# Antibody Fv swaps against a four-helix bundle copper-binding protein

The target was a four-helix bundle copper-binding protein from the Bacteroidota/Chlorobiota group, or possibly one domain of it.

Target sequence: MKPLNNEIQQCIDECNACITAARICLDQHMGEPDMKKCHQLCLDCIALCTACVQMLASQSDYVNRVCAICADLCKACAEECSKFDSEVCKQCAEKCKACAESCAKMAA

Starting Fv, numbered sequentially along each chain: VH: EVQLVESGGGLVQPGGSLRLSCAASGFTLSIYMMNWVRQAPGKGLEWVGFIRDEGSGDTTEYSTSVKGRFTISRDNSKNTLYLQMNSLRAEDTAVYYCARSVRHFSLSFWGQGTLVTVSS VL: DIQMTQSPSSLSASVGDRVTITCRASSSISYLHWYQQKPGKAPKLLIYDTDSLQSGVPSRFSGSGSGTDYTLTISSLQPEDFATYYCQQYSSNVITFGQGTKLEIK

The two are predicted to dock like this:
């Protein structure tokens, strides 16, 4: 079994951290009408980051293109989550920002 | 549907104490920042203080007019916010509102208020 | 502490008029919000973050500004818009309201 390089592993780790933070944010604030856009972006991030993790691990020929989309989405999610006055939203924003930066490096 | 119901207002003498309650329903109080705002009869709005969500450590901030005399707390098992008011003065006479912050310290949802009158 | 000064203190206007209310901070602030309050009622959030409409607020309300100077505009007054309006700032763990602007029927 061939080990992944450090940049790929870091991107996987950041995507998994983003997935976790986005799920916590969704669960704690579920049903909050002022957070509808935030929650839709969190759901999208969970879905796409999950795909990114799998494709990064298998080093898919499509991974660079998928990471480009993931970077844009995580950036949008981080910006939206940063608007809210709770710790879980702040953590989600931080993790999605880190994920966006790692995914952008993978897309380049 | 979110509801906030204040109670505990009434007439109290200067130097006295009073505890206001704000019962929350339709949401979990502990995961939101909560505020107290007051309005003296015929006057404008004055922020009293806030308590941050539990994840942020339940930290509190107060206006200079009440700092040291008022304490904000909550009881998560009762989903209730409290305002403990000590050393009350005539200028504390007001309708007291509780309000929930969701976004950038904006007060997106308010109770209907409870009147506190401080007079001899 | 940051002081918020609203202008004018009161205003008379007719249905259909365009109204502008200003709010000035004594120094730069992080966030600015606008509220409407009718007699005997709790305040209602109208605009958050300078120019974003709260859900359910009519599009005739708009906000603008930056730094220390902010405005609330009502493009065509309706009978239900006669109320007192407050700006609110947040900066450095402190919330401050303006003194209010009472909007009355002319």
């Amino acid at each position: 079994m061939k080990p992944l390089n450090n940049e790929i592993q870091q991107c996987i780790d950041e995507c998994n951290a983003c997935i976790t933070a986005a799920r916590i944010c969704l669960d704690q604030h579920m049903g909050e009408p002022d957070m509808k856009k935030c929650h839709q972006l969190c759901l999208d991030c969970i879905a796409l980051c999950t795909a990114c993790v799998q494709m990064l691990a298998s080093q898919s020929d499509y991974v660079n293109r998928v990471c480009a989309i993931c970077a844009d989405l995580c950036k949008a999610c981080a910006e939206e989550c940063s608007k809210f006055d709770s710790e879980v939203c702040k953590q989600c924003a931080e993790k999605c920002k880190a994920c966006a930066e790692s995914c952008a490096k993978m897309a380049a | 549907e979110v509801q906030l119901v204040e109670s505990g207002g009434g007439l109290v003498q200067p130097g006295g104490s009073l505890r206001l309650s704000c019962a929350a329903s339709g949401f979990t109080l502990s995961i939101y920042m909560m505020n107290w705002v007051r309005q003296a009869p015929g006057k404008g709005l004055e922020w009293v203080g806030f308590i941050r969500d539990e994840g942020s450590g339940d930290t509190t901030e107060y206006s200079t007019s009440v700092k040291g005399r008022f304490t904000i707390s909550r009881d998560n098992s009762k989903n209730t916010l409290y305002l403990q008011m000590n050393s009350l003065r005539a200028e504390d006479t007001a309708v007291y509102y509780c309000a929930r912050s969701v976004r950038h310290f904006s007060l997106s949802f308010w109770g209907q208020g409870t009147l506190v009158t401080v007079s001899s | 502490d940051i002081q918020m000064t609203q202008s004018p203190s009161s205003l008379s206007a007719s249905v259909g008029d365009r109204v502008t209310i200003t709010c000035r901070a004594s120094s730069s602030i992080s966030y600015l919000h606008w509220y409407q309050q009718k007699p005997g009622k709790a305040p209602k959030l109208l605009i958050y973050d300078t120019d974003s409409l709260q859900s359910g607020v009519p599009s005739r309300f708009s906000g603008s500004g930056s730094g220390t100077d902010y405005t609330l505009t009502i493009s065509s007054l309706q009978p239900e818009d006669f109320a007192t309006y407050y700006c609110q700032q947040y900066s450095s763990n402190v919330i401050t309201f303006g003194q209010g602007t009472k909007l009355e029927i002319k």

All structures and effects on binding were computed with a model, and none was measured.

## CDR-H3 and its neighbouring loops

Trial 1 combined heavy-chain Asp53Glu and Phe105Met, and the prediction, in short, was far worse binding than for the starting design. In CDR-H2, Asp53 had rested against target Ser86 and hydrogen-bonded to the backbone of target Glu87. In CDR-H3, the Phe105 backbone had bonded to target Asp85. The variant could not be placed reliably on the target. Glutamate's extra carbon may have pushed the acid out of bonding position, but the two swaps could not be judged separately. The starting design remained the incumbent, the best so far.

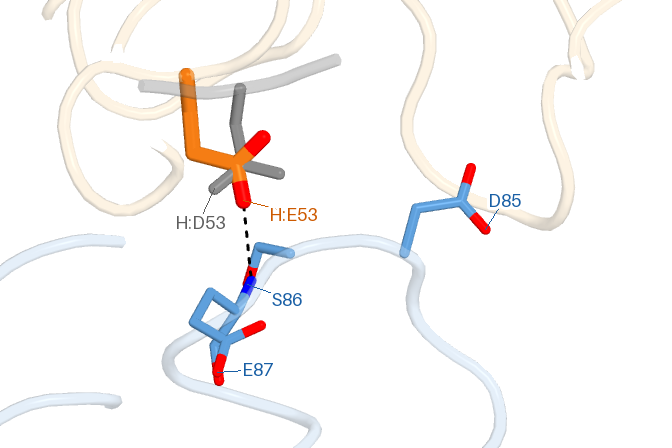
Heavy-chain Asp53Glu beside target Asp85, Ser86 and Glu87, with the old side chain gray, the new one orange and the target's residues blue. Each close-up shows one of several predicted models, with close polar atoms joined by dashes; some don't hold up in repeat predictions, and the text doesn't count them.

Trial 2 made two changes to the binder, heavy-chain Tyr32Ser and Arg103Pro. The predicted outcome for binding was a steep decline. Tyr32, in CDR-H1, had lain against target His29 and Glu32, hydrogen-bonding to the latter. Arg103 had touched target Lys83 and Phe84, bonded to the backbone of target Asp34, and used its own backbone to bond to target Asp85. No dependable complex emerged. Serine lacks tyrosine's reach and proline has no backbone NH to donate, so either could have been responsible. Neither was kept.

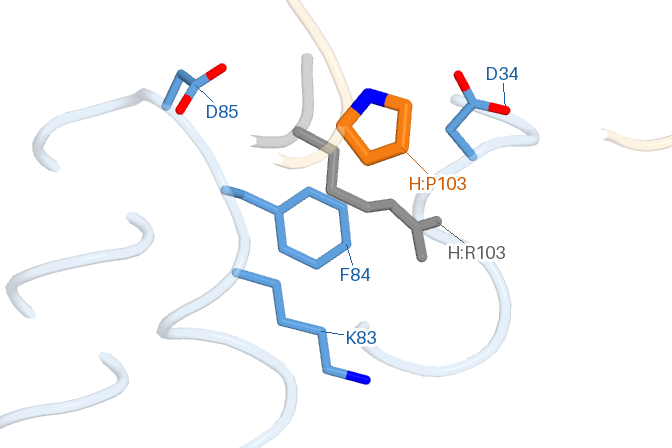
Heavy-chain Arg103Pro, overlaid on the earlier design's pose, near target Asp34, Lys83, Phe84 and Asp85.

The trial 3 mutant, heavy-chain Arg52Lys with Arg103Phe, was expected to bind far less avidly than the incumbent. Arg52 had sat close to the like charge of target Lys90, a pairing that lysine would preserve. Phenylalanine removed the charge and side-chain hydrogen-bond donors that Arg103 had offered near target Asp34. That loss was a plausible cause, although the variant's position was too uncertain to show new contacts. Both swaps were dropped.

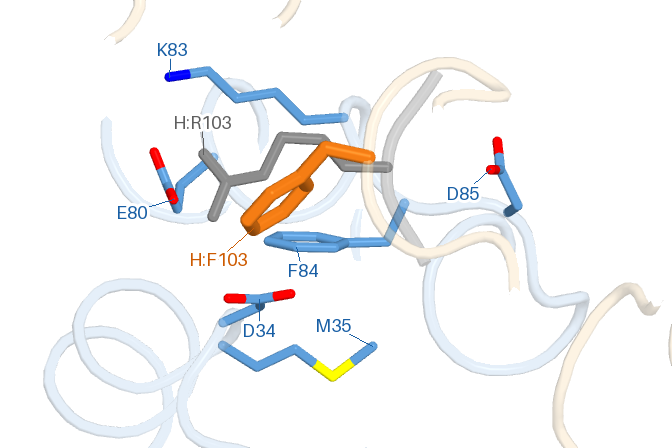
Heavy-chain Arg103Phe, overlaid on the earlier design's pose, with target Asp34, Met35, Lys83, Phe84 and Asp85.

The summary for trial 4, heavy-chain Arg103Gly with Ser106Lys, was a large predicted setback. Ser106 had only grazed target Asp85, whereas Arg103 had spanned the target loops carrying Asp34 and Phe84. Again the model found no convincing arrangement. Glycine may have removed that bridge and loosened CDR-H3, though crowding by the lysine could not be excluded. The incumbent stood.

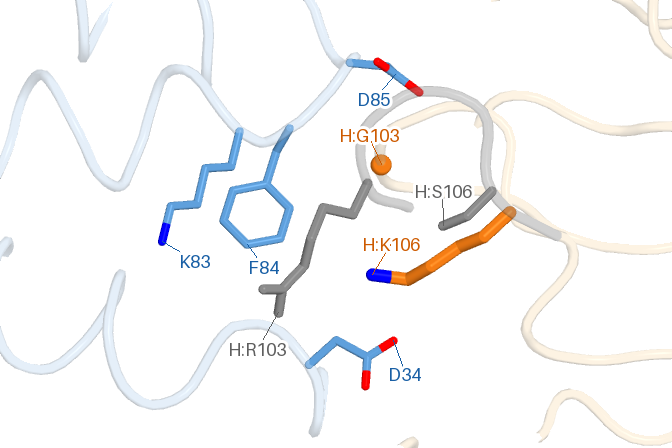
Heavy-chain Arg103Gly and Ser106Lys near target Asp34, Lys83, Phe84 and Asp85.

## The flanks at target Glu87 and His29

In the presence of heavy-chain Ser56Gln, in trial 5, modelled binding appeared essentially unaffected. Serine had brushed target Ser86, Glu87 and Lys90. The longer glutamine lay against Glu87 and Lys90 and hydrogen-bonded to Lys90 and the backbone of target Asp85. Heavy-chain Tyr32 also gained a bond to target His29. Such bonds may only have repaid the cost of ordering a flexible side chain and displacing water. Ser56 stayed.

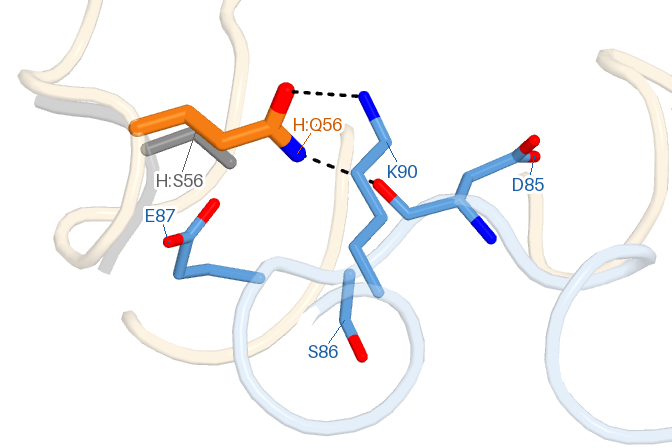
Heavy-chain Ser56Gln beside target Asp85, Ser86, Glu87 and Lys90.

For the trial 6 variant, heavy-chain Ile31Tyr, predicted affinity was higher than the incumbent's. Isoleucine had touched both Gln28 and His29 on a target helix, while tyrosine leaned on Gln28 alone. Next door, heavy-chain Tyr32 gained a hydrogen bond to target His29 and lost its packing against target Glu32. That bond had also appeared in trial 5 without benefit, so a better fit of the flat ring against glutamine seemed the likelier reason. This variant became the incumbent.

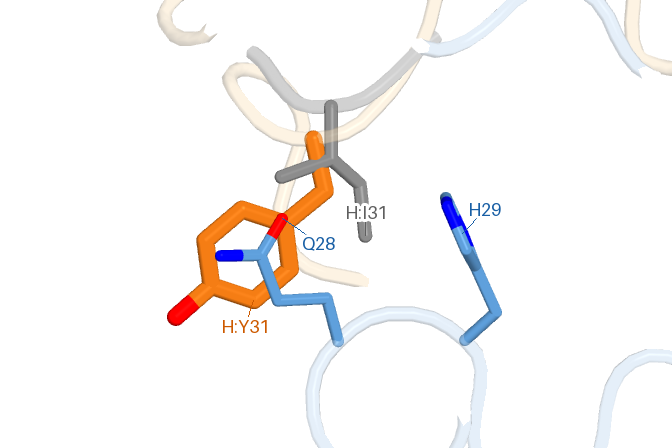
Heavy-chain Ile31Tyr beside target Gln28 and His29.

Trial 7 paired heavy-chain Ser56Asp with Arg100His, and in a word, predicted binding was worse. In this incumbent, Ser56 had bonded to the backbone of target Glu87; aspartate instead brought a negative charge near that acid. Histidine turned the salt bridge between Arg100 and target Glu32 into a hydrogen bond. Elsewhere, heavy-chain Tyr32 lost its bond to target His29, while heavy-chain Ser101 gained one to target Asp85. Both swaps plausibly worsened the charge match, and neither was retained.

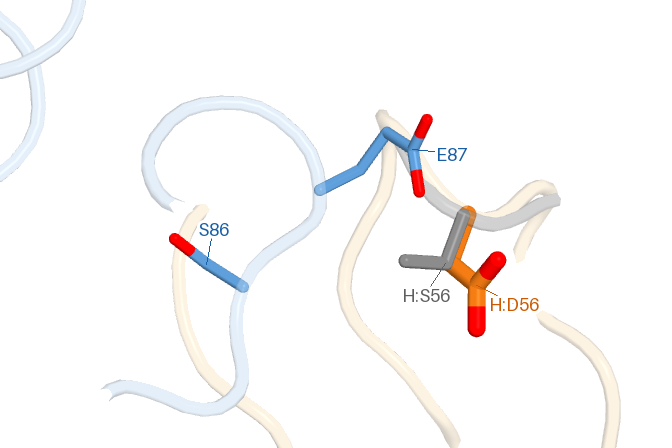
Heavy-chain Ser56Asp next to target Ser86 and Glu87.

Trial 8 made a single change, heavy-chain Tyr32Trp. The computed outcome for binding was a decline. Tyrosine had both touched and hydrogen-bonded to target His29. Tryptophan spread across target His29, Glu32, Met35 and Ser86 and bonded to Glu32 instead, while heavy-chain Val102 lost its packing against target Glu32 and Met35. The larger ring may have won its contacts by displacing CDR-H3. Tyr32 was kept.

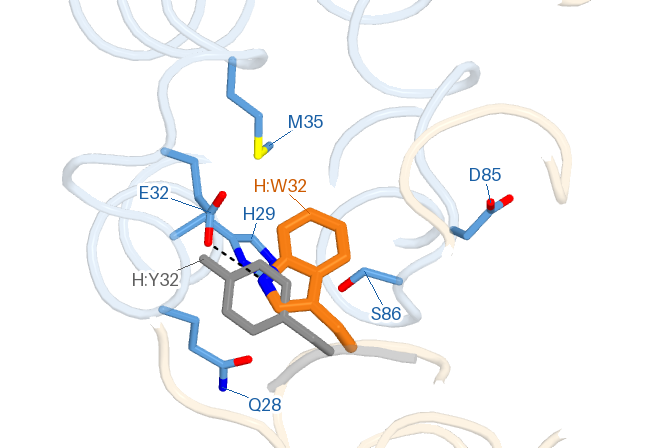
Heavy-chain Tyr32Trp among target His29, Glu32, Met35 and Ser86.

The heavy-chain Tyr31Gly mutant of trial 9 was predicted to bind less avidly than the incumbent. Without the ring, packing against target Gln28 disappeared, and glycine merely skimmed target His29 and Ser86. A new contact between heavy-chain Arg103 and target Asp34 did not compensate. Together with trial 6, this suggested that covering Gln28 with a broad side chain was useful. Tyr31 stayed.

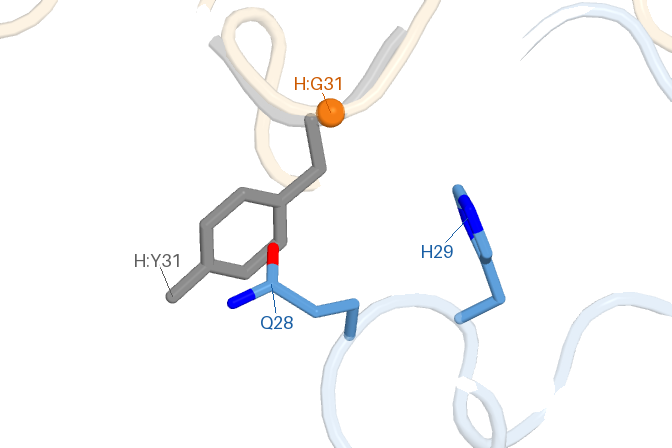
Heavy-chain Tyr31Gly beside target Gln28 and His29.

## Around target Phe84 and Asp85

Trial 10, heavy-chain Gly55Ala with Val102Tyr, amounted to a major setback in predicted binding. Gly55 had scarcely met target Glu87. Val102 had nestled among target Glu32, Met35 and Phe84, with a main-chain hydrogen bond to the backbone of target Asp85. The variant had no trustworthy placement. Tyrosine may have been too large for valine's space, although losing a flexible glycine could also have strained CDR-H2. The pair was discarded.

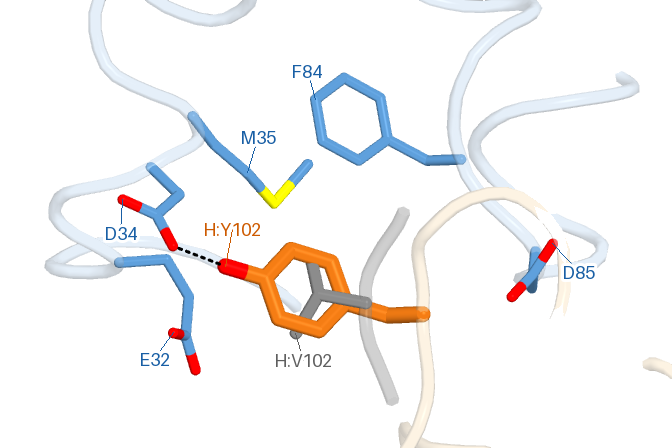
Heavy-chain Val102Tyr among target Glu32, Asp34, Met35, Phe84 and Asp85.

With heavy-chain Phe105Leu present in trial 11, computed binding appeared about the same. Leucine preserved the backbone hydrogen bond to target Asp85, which apparently needed no aromatic ring. Heavy-chain Met33 gained contact with that aspartate, and heavy-chain His104 lost its backbone pairing with target Lys83. These shifts may have been minor or may have cancelled out. The incumbent was unchanged.

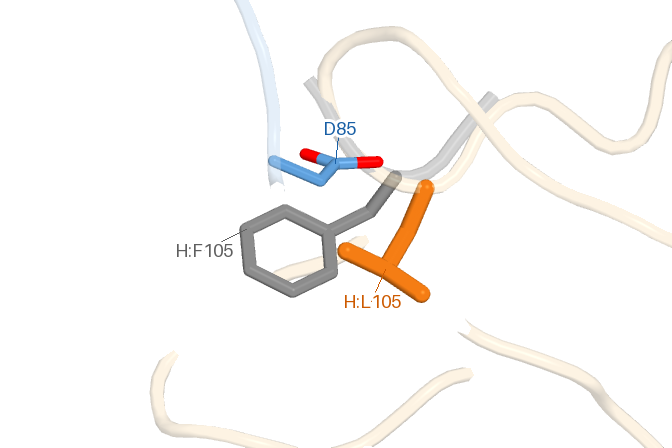
Heavy-chain Phe105Leu next to target Asp85.

For the trial 12 variant, heavy-chain Arg100Lys with Val102Ile, modelled affinity was higher than the incumbent's. Lysine maintained the salt bridge to target Glu32. Isoleucine kept valine's contacts with target Glu32 and Phe84 and its backbone bond to target Asp85, but no longer lay against target Met35. Heavy-chain Tyr32, Arg103 and Phe105 gained packing against target Glu32, Asp34 and Asp85, respectively. These conservative swaps may have seated the loops more snugly, though neither could be credited alone. Both entered the incumbent.

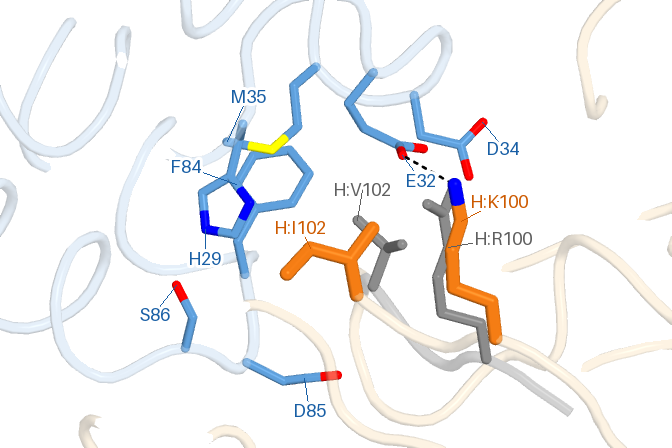
Heavy-chain Val102Ile and Arg100Lys with target Glu32, Asp34, Met35, Phe84 and Asp85.

Trial 13 introduced heavy-chain Asp53Trp and Ile102Met, and put briefly, predicted binding was far worse. Asp53 had engaged target Ser86 and the Glu87 backbone, and Ile102 had sat against target Glu32 and Phe84. The resulting complex was too uncertain for new contacts to be read. Tryptophan replaced a compact hydrogen-bond acceptor with bulk, and methionine replaced a branched side chain with a flexible one, so either might have spoiled the fit. Neither was carried forward.

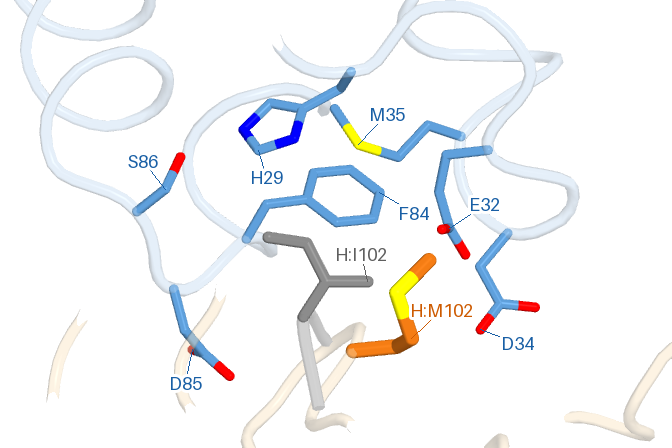
Heavy-chain Ile102Met, overlaid on the earlier design's pose, near target Glu32, Met35, Phe84 and Asp85.

## Across the target's two loops

Trial 14 changed the binder by heavy-chain Ser56Asp and Ser101Ala. The expected result was a decline in binding. Ser56 had lightly touched target Ser86 and Glu87. Aspartate formed a salt bridge with target Lys90 but, as in trial 7, sat near the negative Glu87. Alanine gave up the faint contact of Ser101 with target Asp85. Repulsion may have outweighed the new bridge, or the missing hydroxyl at 101 may have mattered. Both serines stayed.

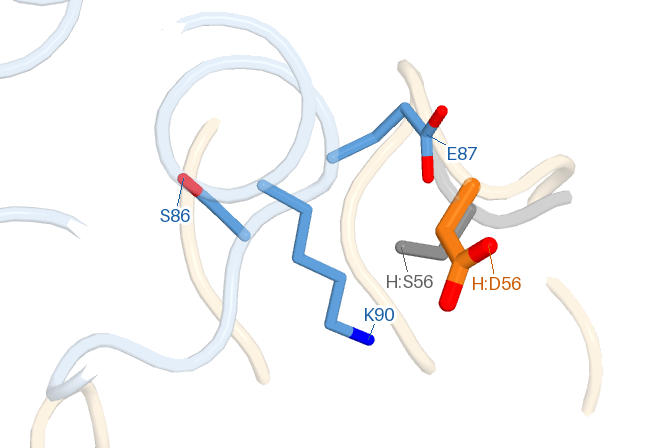
Heavy-chain Ser56Asp with target Ser86, Glu87 and Lys90.

The trial 15 mutant, heavy-chain Tyr32Asn with Ile102Asn, was expected to bind much less avidly than the incumbent. Asn32 still bonded to target Glu32 but lost the ring's packing and the bond to target His29. Asn102 still touched target Phe84 but traded its backbone bond with target Asp85 for a bond to target Asp34. Heavy-chain Arg103 also released Asp85, and its salt bridge moved from target Asp34 to Glu80. The smaller, polar side chains seemed to have let the interface slip, and both were rejected.

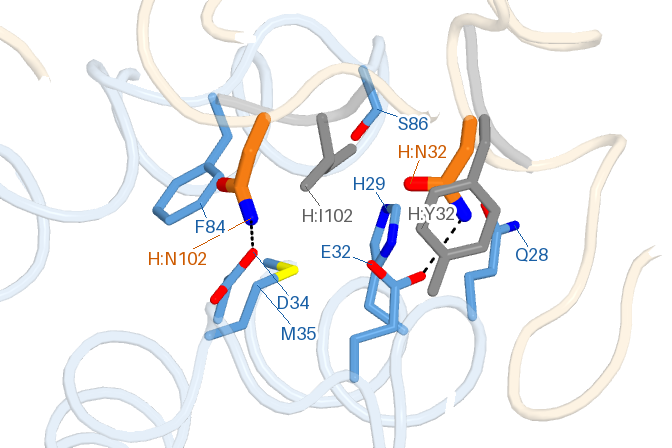
Heavy-chain Ile102Asn and Tyr32Asn with target His29, Glu32, Asp34 and Phe84.

Trial 16, heavy-chain Gly55Val with Ser56Pro, came out as a predicted setback. Both original residues had made only glancing contact around target Glu87. Valine now pressed against it, proline made no consistent contact, and heavy-chain Arg52 gained a bond to the backbone of target Asp85. These contacts did not explain the decline; the more restrictive residues may have distorted CDR-H2. The incumbent held.

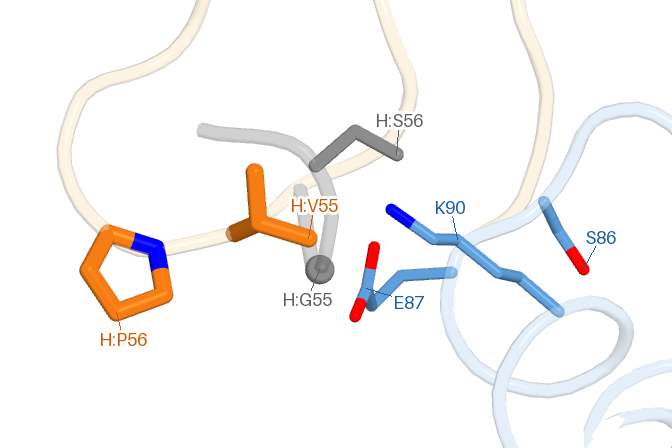
Heavy-chain Gly55Val and Ser56Pro near target Ser86, Glu87 and Lys90.

In the presence of heavy-chain His104Arg and Phe105Tyr, in trial 17, modelled binding appeared enhanced. Like histidine, arginine lay against target Lys83 and bonded through its backbone to target Asp85, and it added a backbone pairing with Lys83. Tyrosine kept phenylalanine's packing and backbone bond to Asp85. Losing the Lys83 pairing had made little difference in trial 11, so it was probably only part of the explanation. Extra positive charge may also have suited this acidic surface. The swaps were adopted together, with their separate effects unknown.

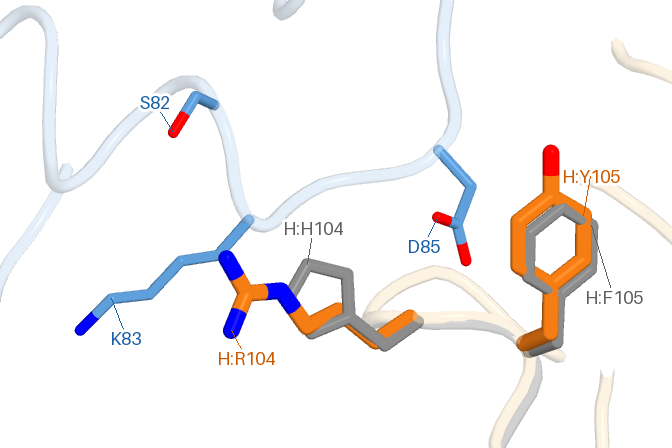
Heavy-chain His104Arg and Phe105Tyr beside target Ser82, Lys83 and Asp85.

## The whole interface

The best design carried heavy-chain Ile31Tyr, Arg100Lys, Val102Ile, His104Arg and Phe105Tyr. It was predicted to bind far better than the starting Fv, and its interface was modelled with confidence.

Final Fv: VH: EVQLVESGGGLVQPGGSLRLSCAASGFTLSYYMMNWVRQAPGKGLEWVGFIRDEGSGDTTEYSTSVKGRFTISRDNSKNTLYLQMNSLRAEDTAVYYCAKSIRRYSLSFWGQGTLVTVSS VL: DIQMTQSPSSLSASVGDRVTITCRASSSISYLHWYQQKPGKAPKLLIYDTDSLQSGVPSRFSGSGSGTDYTLTISSLQPEDFATYYCQQYSSNVITFGQGTKLEIK

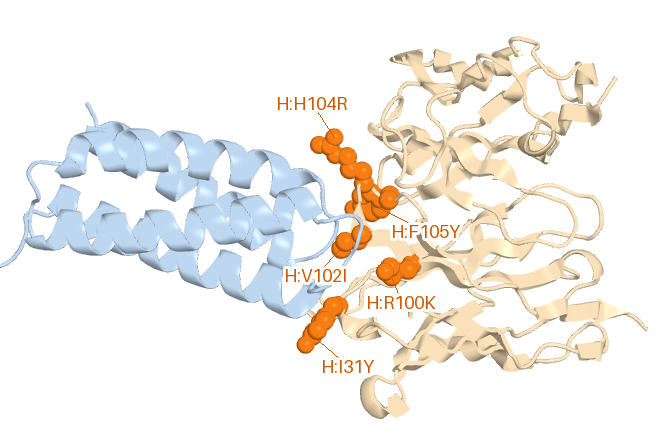
The final complex, with the target pale blue, the binder pale orange and the side chains that differ from the start as orange spheres.

The predictions favored a binder whose heavy-chain residues 102 to 105 held target Asp85 through backbone hydrogen bonds. The preferred side chains were a branched hydrophobic one at 102, against target Phe84, and positive ones at 100 and 103, paired with target Glu32 and Asp34. Heavy-chain Ser108 and light-chain Gln54 also bonded to that aspartate. Heavy-chain Arg104 and Tyr105 were favored as a pair, although 105 tolerated leucine. On the flanks, the predictions favored tyrosines at heavy-chain 31 and 32, over target Gln28 and His29, and retention of heavy-chain Asp53, Gly55 and a neutral polar residue at 56 near target Glu87.

The clearest things to avoid, each tested alone, were glycine at heavy-chain 31 and tryptophan at 32. Paired swaps, which left individual blame uncertain, also argued against replacing heavy-chain Arg103, enlarging 53, stiffening 55 and 56, placing an acid at 56, or putting an aromatic, unbranched or polar side chain at 102.